# Substitutions in a minibinder against a Streptomyces DeoR family regulator

The target was a DeoR family transcriptional regulator from Streptomyces, possibly just one domain of the protein.

Target sequence: MSASTDRARIRTLLATVRREGGIWTTSRAQDVYRPLGIVQRGTARRDLALLAEHGHLVEVPGHDRTYRVNQARDAA

The site combined a helical stretch of the target, running from S4 to E20, with a second helical segment bearing R28, D31, V32 and Y33 and the loop that follows it, including P35 and L36. The binder, an 87-residue minibinder, faced it mainly with helix 3.

Starting binder sequence: MMSFEETLDELERHANALDRAARAGDAEEARRRAEDVRRAVEALRPHLPDKTRYVNFKLTMAAFLLADANFGMAAKITKSFIRSLRQ

The two are predicted to dock like this:
Amino acid sequence: MSASTDRARIRTLLATVRREGGIWTTSRAQDVYRPLGIVQRGTARRDLALLAEHGHLVEVPGHDRTYRVNQARDAA
Amino acid sequence: MMSFEETLDELERHANALDRAARAGDAEEARRRAEDVRRAVEALRPHLPDKTRYVNFKLTMAAFLLADANFGMAAKITKSFIRSLRQ
Repeated sequence: MSASTDRARIRTLLATVRREGGIWTTSRAQDVYRPLGIVQRGTARRDLALLAEHGHLVEVPGHDRTYRVNQARDAA
Repeated sequence: MMSFEETLDELERHANALDRAARAGDAEEARRRAEDVRRAVEALRPHLPDKTRYVNFKLTMAAFLLADANFGMAAKITKSFIRSLRQ
């Protein structure tokens, strides 16, 4: 996939996370990606990690690779 | 307001025209067809079922692809979305 396609996918994931709220795991992101034909669990895992690295998500304390929206960043 | 079927047919026509413009490398035509796709999506939105998460995902992704001028992939995702609604 091109870099533009990757950006669009990741931006869309973030929009979905913001809309739905709650706790996000790799499995939940895989469910969102499945209709696109994205079968690799690693894609979903890396996309969530990237969103957390950029401050859009925060890791849930005490839980590995489990995320929620960073509400401090949304408080503009 | 156009009917659901009329709006979906129009969206398909515009997605096909966008795909052709993208394949031809005709950037000005592709931009015009991208505006038609955006307009047709907004006309379709009131008809869409709320409960299908991946319907919303595809449309949102298509919007980001259009904004990035990735017209070929935007057309592909839009047509995939239409196919999903017609099954």

All structures and effects on binding here came from computational prediction, and none was measured. Each mutant was built on, and compared with, the best design up to that point, called the parent.

## N70M

What N70M did, basically, was reduce predicted binding sharply. In the parent, N70 sat in the binder loop after helix 3 and hydrogen bonded to target S4 and T5. The mutant had no reliable docked structure. Methionine lacks the amide of asparagine, so losing those bonds was a likely cause. N70 was kept.

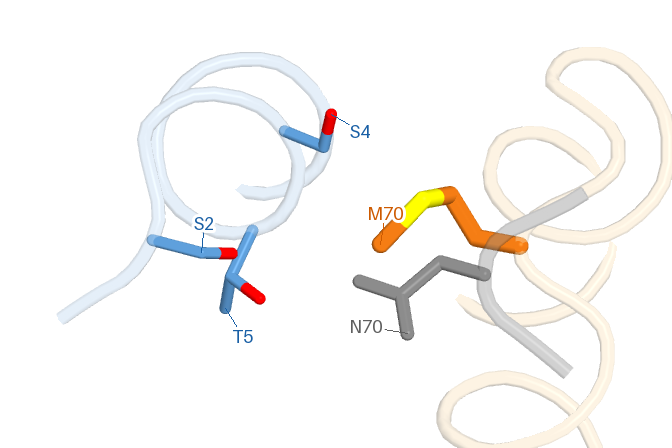
N70M near target S2, S4 and T5, with the old side chain in gray, the new one in orange and target residues in blue. Each close-up shows one of several predicted models, with close polar atoms joined by dashes; the text follows the consensus of the predictions, so the two can differ.

## R53K

The R53K form of the binder was predicted to grip the target about as tightly as the parent. On binder helix 3, R53 formed a salt bridge with target E20 and rested on V32, close to the like charge of R28. Lysine kept the positive charge and touched E20 and V32 without the salt bridge, suggesting that this bridge was not essential. The parent stayed unchanged.

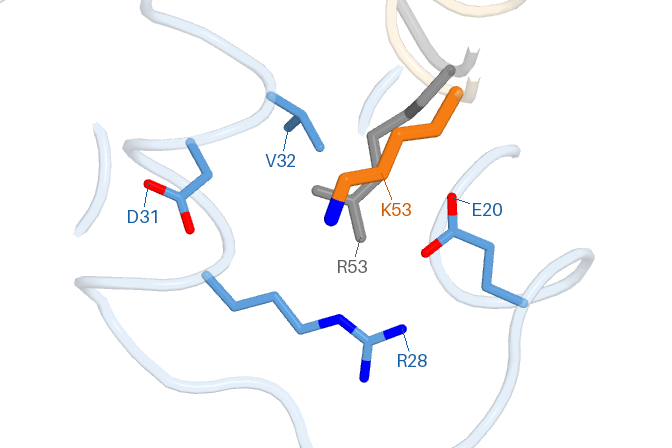
R53K beside target E20, R28, D31 and V32.

## F57E

Had F57E been adopted, the target would have been held far more weakly, according to the prediction. Binder F57, on helix 3, lay against target T12, V32, Y33 and L36. The mutant could not be placed with confidence, probably because a carboxylate is costly to bury in such a largely nonpolar patch. It was dropped.

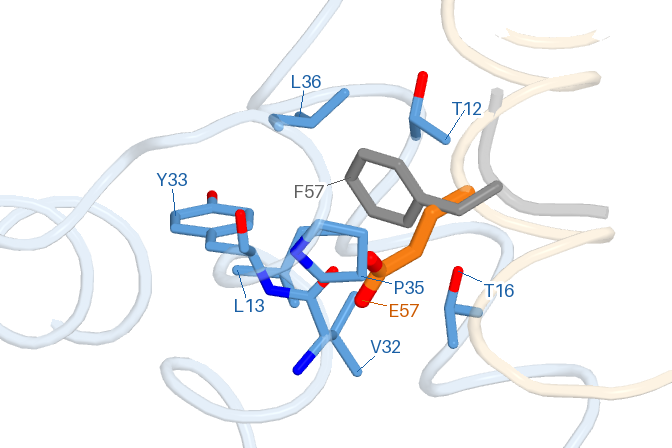
F57E overlaid on the parent's pose, among target T12, L13, T16, V32, Y33, P35 and L36.

## R53Y+D68Y

R53Y+D68Y basically caused a large drop in predicted binding. At the far end of binder helix 3 from R53, D68 had hydrogen bonded to target S4 and formed salt bridges with R7 and R11. The tyrosines removed a charge from each end of the interface, and no dependable complex emerged. Neither could be blamed alone, and neither was kept.

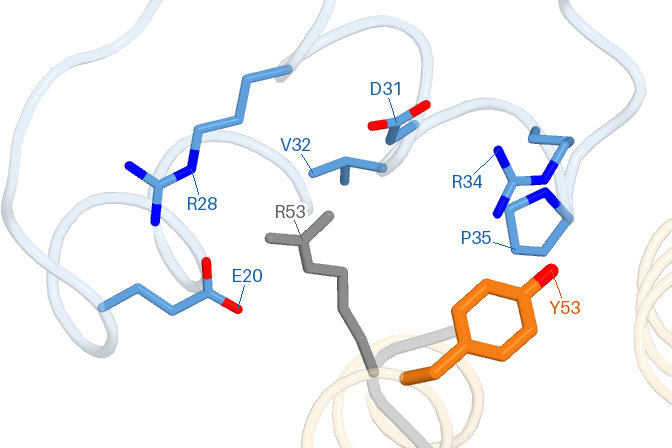
R53Y near target E20, R28, D31, V32, R34 and P35.

## F57A+I82V+S84W

The F57A+I82V+S84W form was predicted to grip the target more tightly. Binder A57 only grazed target T12, V32 and L36, and positions 82 and 84 on helix 4 had no consistent target contact before or after. Elsewhere, binder R53 gained packing and a salt bridge with target D31, and binder K58 gained a hydrogen bond to the backbone of target P35.

A small shift in the fit may have offset the lost ring, though no single substitution could be credited. This mutant became the parent.

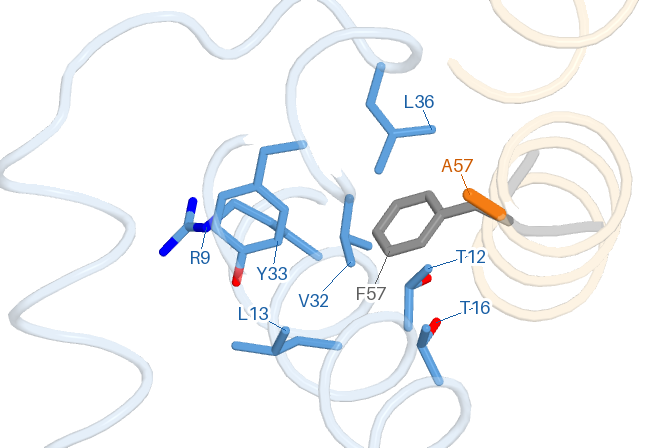
F57A among target R9, T12, L13, T16, V32, Y33 and L36.

## Y54L+M61Y+N70S

With Y54L+M61Y+N70S in place, the target was predicted to be held more weakly. On binder helix 3, L54 still met target P35, and Y61 touched A8, R9, T12 and L36 as methionine had. In the binder loop, S70 kept the hydrogen bond to target S4 but not the one to T5, and binder R53 stopped packing against target D31. Serine's shorter reach may have contributed, as may the bulkier ring at 61. The parent was retained.

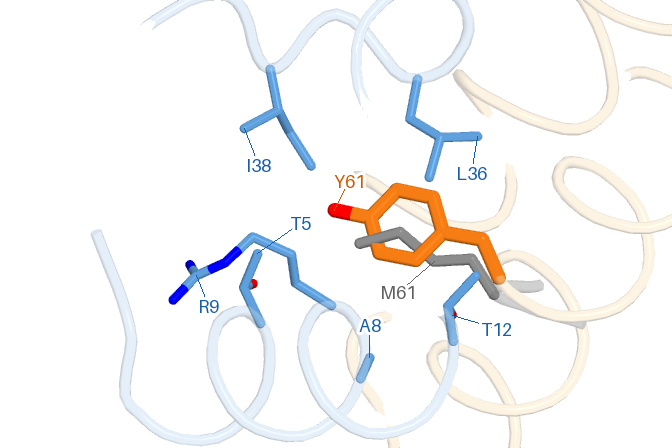
M61Y among target T5, A8, R9, T12, L36 and I38.

## A57F+M73A

What A57F+M73A did was boost predicted binding. The restored ring at binder position 57 covered target T12, V32, Y33, P35 and L36, while position 73 on helix 4 only brushed target T5, whether methionine or alanine. Binder R53 lost its contacts with target D31.

Refilling the nonpolar patch was the more plausible source of the gain, although the two substitutions were not separated. The mutant became the parent, now differing from the start by M73A+I82V+S84W.

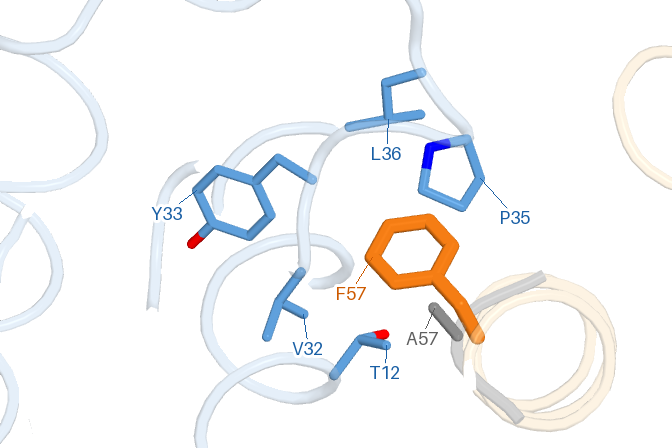
A57F against target T12, V32, Y33, P35 and L36.

## K58R+F64Y

The K58R+F64Y form gripped the target far less tightly in the prediction. On binder helix 3, R58 kept the hydrogen bond to the backbone of target P35 but no longer packed on that residue, and binder F57 also lost touch with it. Y64 lay on target A8, R11 and T12, like the phenylalanine before it, and binder I77 newly reached target L36. These modest changes did not explain so large a loss. Both substitutions were discarded.

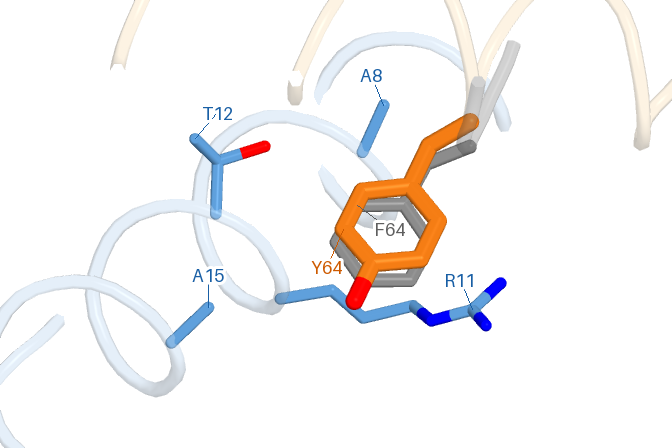
F64Y beside target A8, R11, T12 and A15.

## L65Y+D68E+A73N

Adopting L65Y+D68E+A73N would have greatly weakened the predicted hold on the target. In the parent, binder L65 rested on target A8, binder D68 bonded to target S4 and R7, and binder A73 skimmed target T5. The mutant found no convincing position. Glutamate preserves the charge, so the trouble may have been crowding from three larger side chains near the target's first helix. None was carried forward.

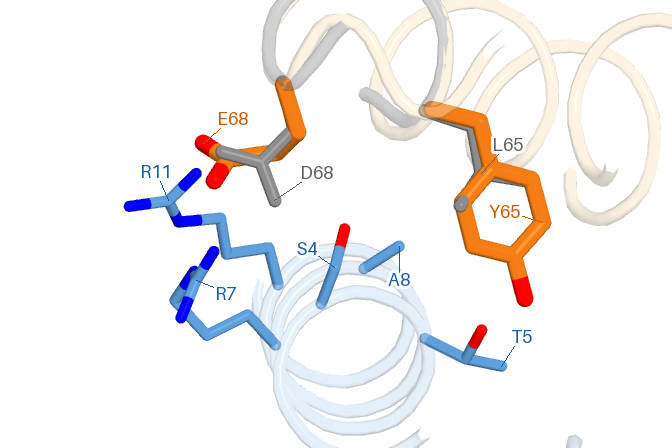
L65Y and D68E overlaid on the parent's pose, near target S4, T5, R7, A8 and R11.

## R53L+D68E+N70Q

Basically, R53L+D68E+N70Q cut predicted binding severely. Leucine at binder position 53 could not pair with target E20, and the other two substitutions each added a methylene to a side chain that had hydrogen bonded to target S4. The docking was too uncertain to show new contacts. Those polar bonds may depend on exact side-chain length, but the lost charge was an alternative explanation. The parent stood.

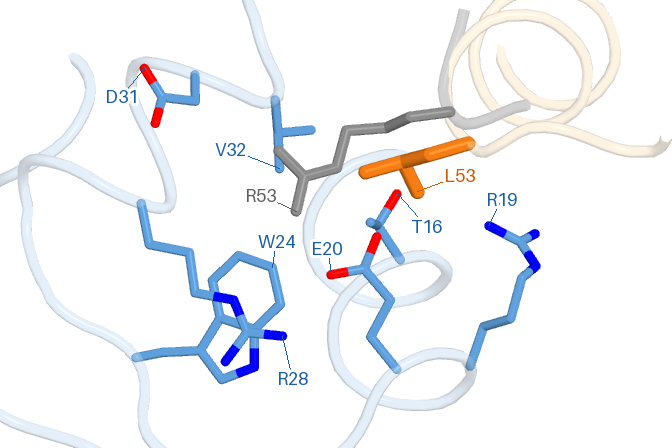
R53L overlaid on the parent's pose, near target T16, R19, E20, W24, R28, D31 and V32.

## T60Y+D68L+A73Q

The T60Y+D68L+A73Q form was predicted to grip the target much less tightly. Binder T60, on helix 3, had packed against target T12, and binder A73 had been at the fringe near target T5. Leucine at 68 could supply neither the hydrogen bond to target S4 nor the salt bridge to R7. That loss, or the added bulk at 60 and 73, may explain why no credible complex was obtained. The mutant was set aside.

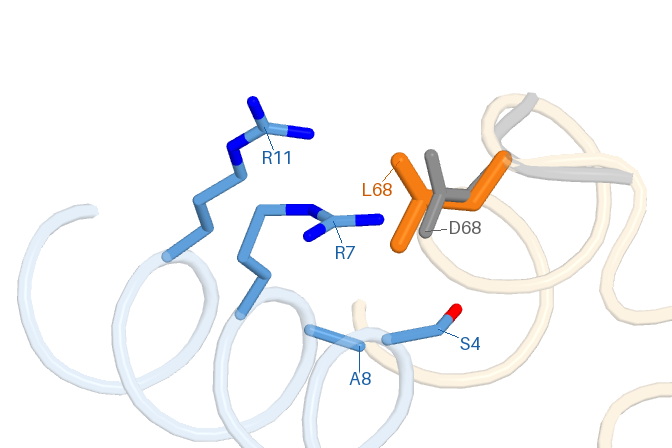
D68L overlaid on the parent's pose, near target S4, R7, A8 and R11.

## E5R

Had E5R been adopted, the target would have been held about equally tightly in the model. Binder position 5 lay on helix 1 and made no lasting target contact with either side chain, which probably explains why reversing its charge mattered so little. E5 was kept.

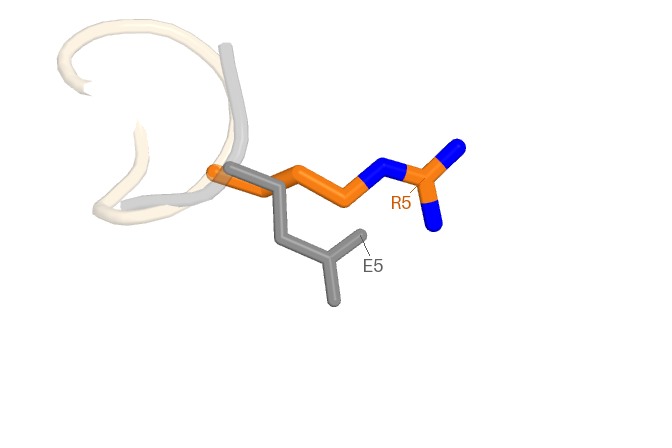
E5R, with no target residue close enough to be drawn.

## R53I+M61S+D68Q

What R53I+M61S+D68Q did was lower predicted binding drastically. It removed the binder charges that had paired with target E20 and R7, and shortened the methionine that had spanned target A8, R9, T12 and L36. The mutant's placement was unreliable. With both ends and the middle of helix 3 altered, the loss could not be apportioned, and the parent remained.

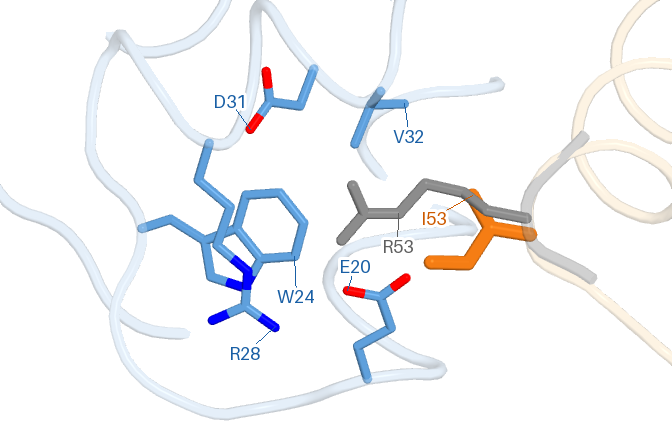
R53I overlaid on the parent's pose, near target E20, W24, R28, D31 and V32.

## N70F

The N70F form had a far weaker predicted grip on the target. Like methionine, phenylalanine could not replace the hydrogen bonds from the binder loop to target S4 and T5, and it too left the docking unresolved. The two single mutants suggested that this position needs a compact polar group more than nonpolar surface. N70 stayed.

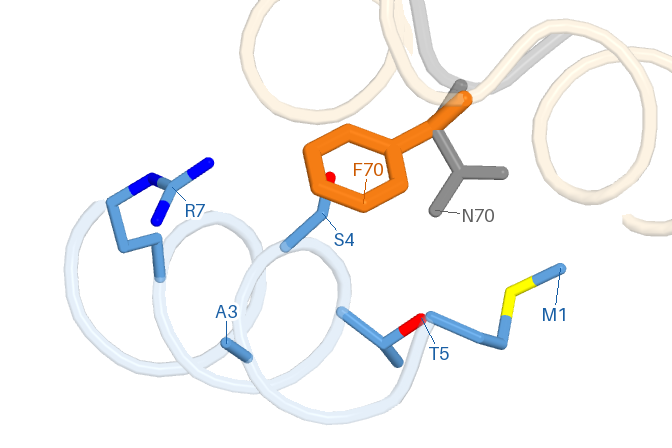
N70F overlaid on the parent's pose, near target M1, A3, S4, T5 and R7.

## F57E+L65T+D68E

With F57E+L65T+D68E, the target was expected to be held far more weakly. The binder again presented a carboxylate to the patch around target V32, Y33 and L36, while also shortening the side chain on target A8 and lengthening the one at S4 and R7. No trustworthy structure resulted. F57E alone had done similar harm in the starting design, so this said little about the other two substitutions. All three were dropped.

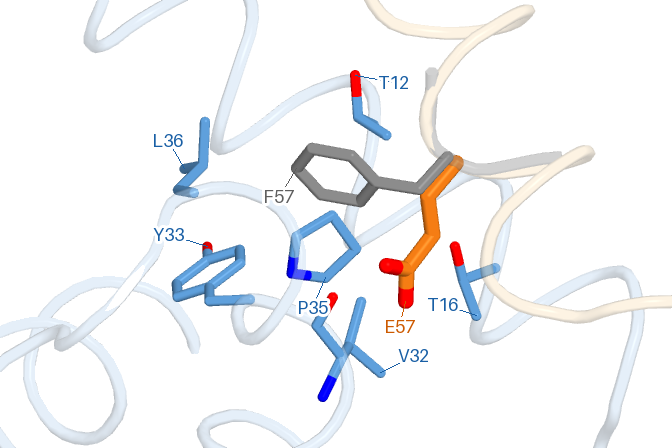
F57E overlaid on the parent's pose, among target T12, T16, V32, Y33, P35 and L36.

## A63G

What A63G did, basically, was improve predicted binding. Binder position 63 was on helix 3, but neither alanine nor glycine had a persistent contact with the target, so the contacts did not account for the gain. Glycine usually destabilizes helices, and a subtle adjustment of helix 3 was only a guess at the cause. The mutant became the parent.

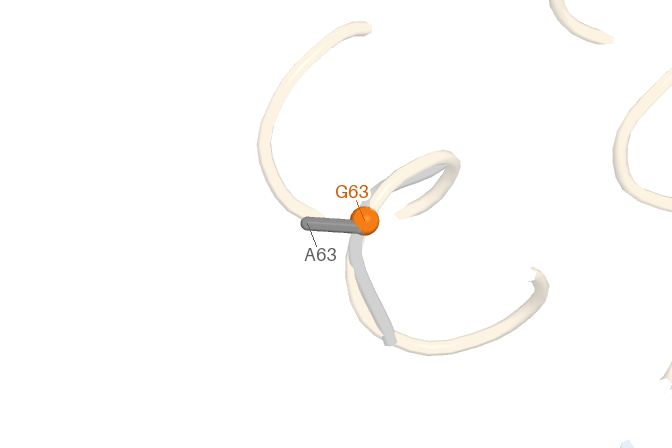
A63G, with no target residue near enough to be shown.

## M61D

The M61D form was predicted to grip the target much less tightly. Binder M61 had nestled among target A8, R9, T12 and L36, and with aspartate the binder had no well-defined position. Despite the nearby arginine, this spot apparently called for nonpolar packing, which a short, charged side chain cannot give. M61 was retained.

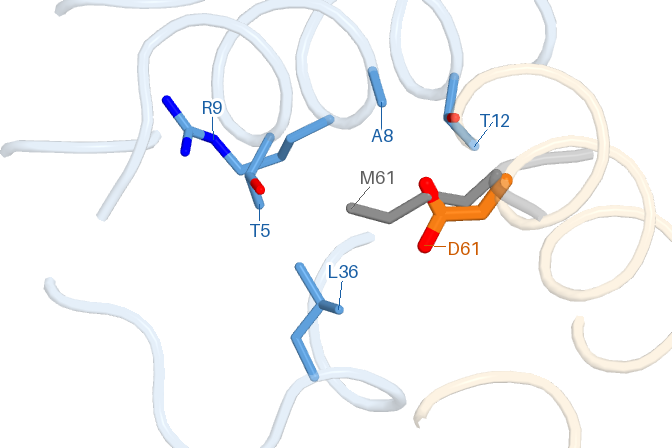
M61D overlaid on the parent's pose, among target T5, A8, R9, T12 and L36.

## M61E

Had M61E been adopted, the predicted hold on the target would have been far weaker. Glutamate is closer to methionine in length, yet it also gave no reliable complex. This pointed to the charge of binder residue 61, lying between target A8 and L36, as a problem that extra reach could not fix. The parent was unchanged.

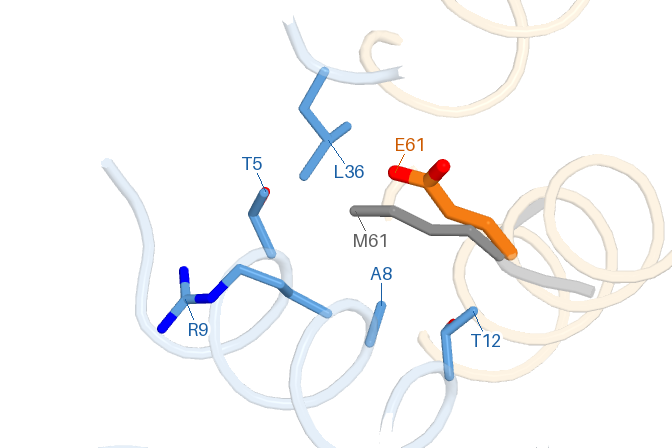
M61E overlaid on the parent's pose, near target T5, A8, R9, T12 and L36.

## K58F

K58F basically boosted predicted binding. Binder K58 had packed on target P35 and hydrogen bonded to its backbone, whereas F58 lay against target L36. Binder R53 regained its salt bridge to target D31, and binder Y54 both packed on and hydrogen bonded to D31. Three packing contacts went: binder R53 with target V32, binder N56 with target R19, and binder F57 with target P35.

The ring probably suited the nonpolar leucine, and the accompanying shift toward D31 may also have helped. The mutant became the parent.

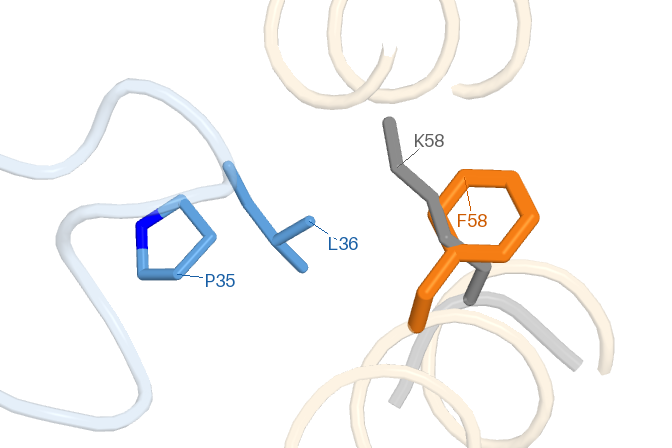
K58F beside target P35 and L36.

## The final design

The best design carried K58F+A63G+M73A+I82V+S84W. It was predicted to bind far better than the start, with a confidently modelled interface.

Final binder sequence: MMSFEETLDELERHANALDRAARAGDAEEARRRAEDVRRAVEALRPHLPDKTRYVNFFLTMAGFLLADANFGAAAKITKSFVRWLRQ

Binder helix 4 also contributed in this model. I77, S80 and F81 packed on target L36, F81 and W84 packed on target P35, and F81 shared a backbone hydrogen bond with P35. On helix 3, binder T60 hydrogen bonded to target R19.

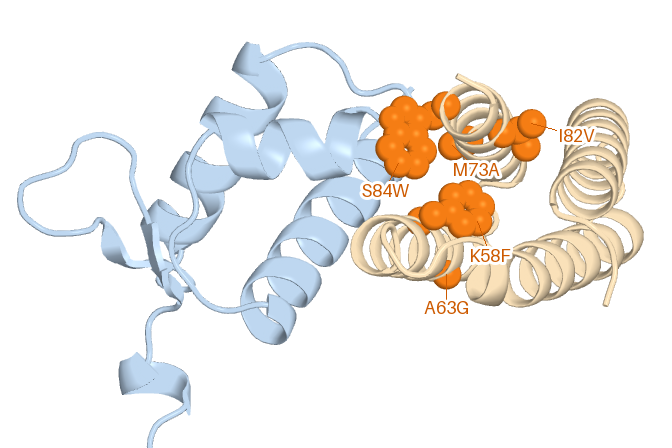
The final complex, with the target in pale blue, the binder in pale orange and side chains that differ from the start as orange spheres.

## What this target wants from a binder

The predictions favored a nonpolar center on binder helix 3: phenylalanine at 57 against target T12, V32, Y33 and L36, methionine at 61 between target A8 and L36, and phenylalanine at 58 on L36. Acidic residues at 57 or 61 were strongly disfavored. Binder F64 and L65 extended this surface over target A8, although neither was varied alone.

Around that center, the predictions favored polar partners. Asparagine at binder position 70 suited target S4 and T5, and large nonpolar replacements should be avoided there. Aspartate at 68 paired with target S4 and R7. Every mutant that replaced it, even with glutamate, was predicted to bind far worse, but all carried other substitutions. At the opposite end, arginine at 53 paired with target E20 and D31, helped by binder Y54 at D31. Lysine did about as well at 53 in the starting design, while uncharged replacements appeared only in combinations that fared poorly.

Glycine at binder position 63 was favored for no evident reason, and A73, V82 and W84 arrived only in combinations, so these are weaker guides for a new design.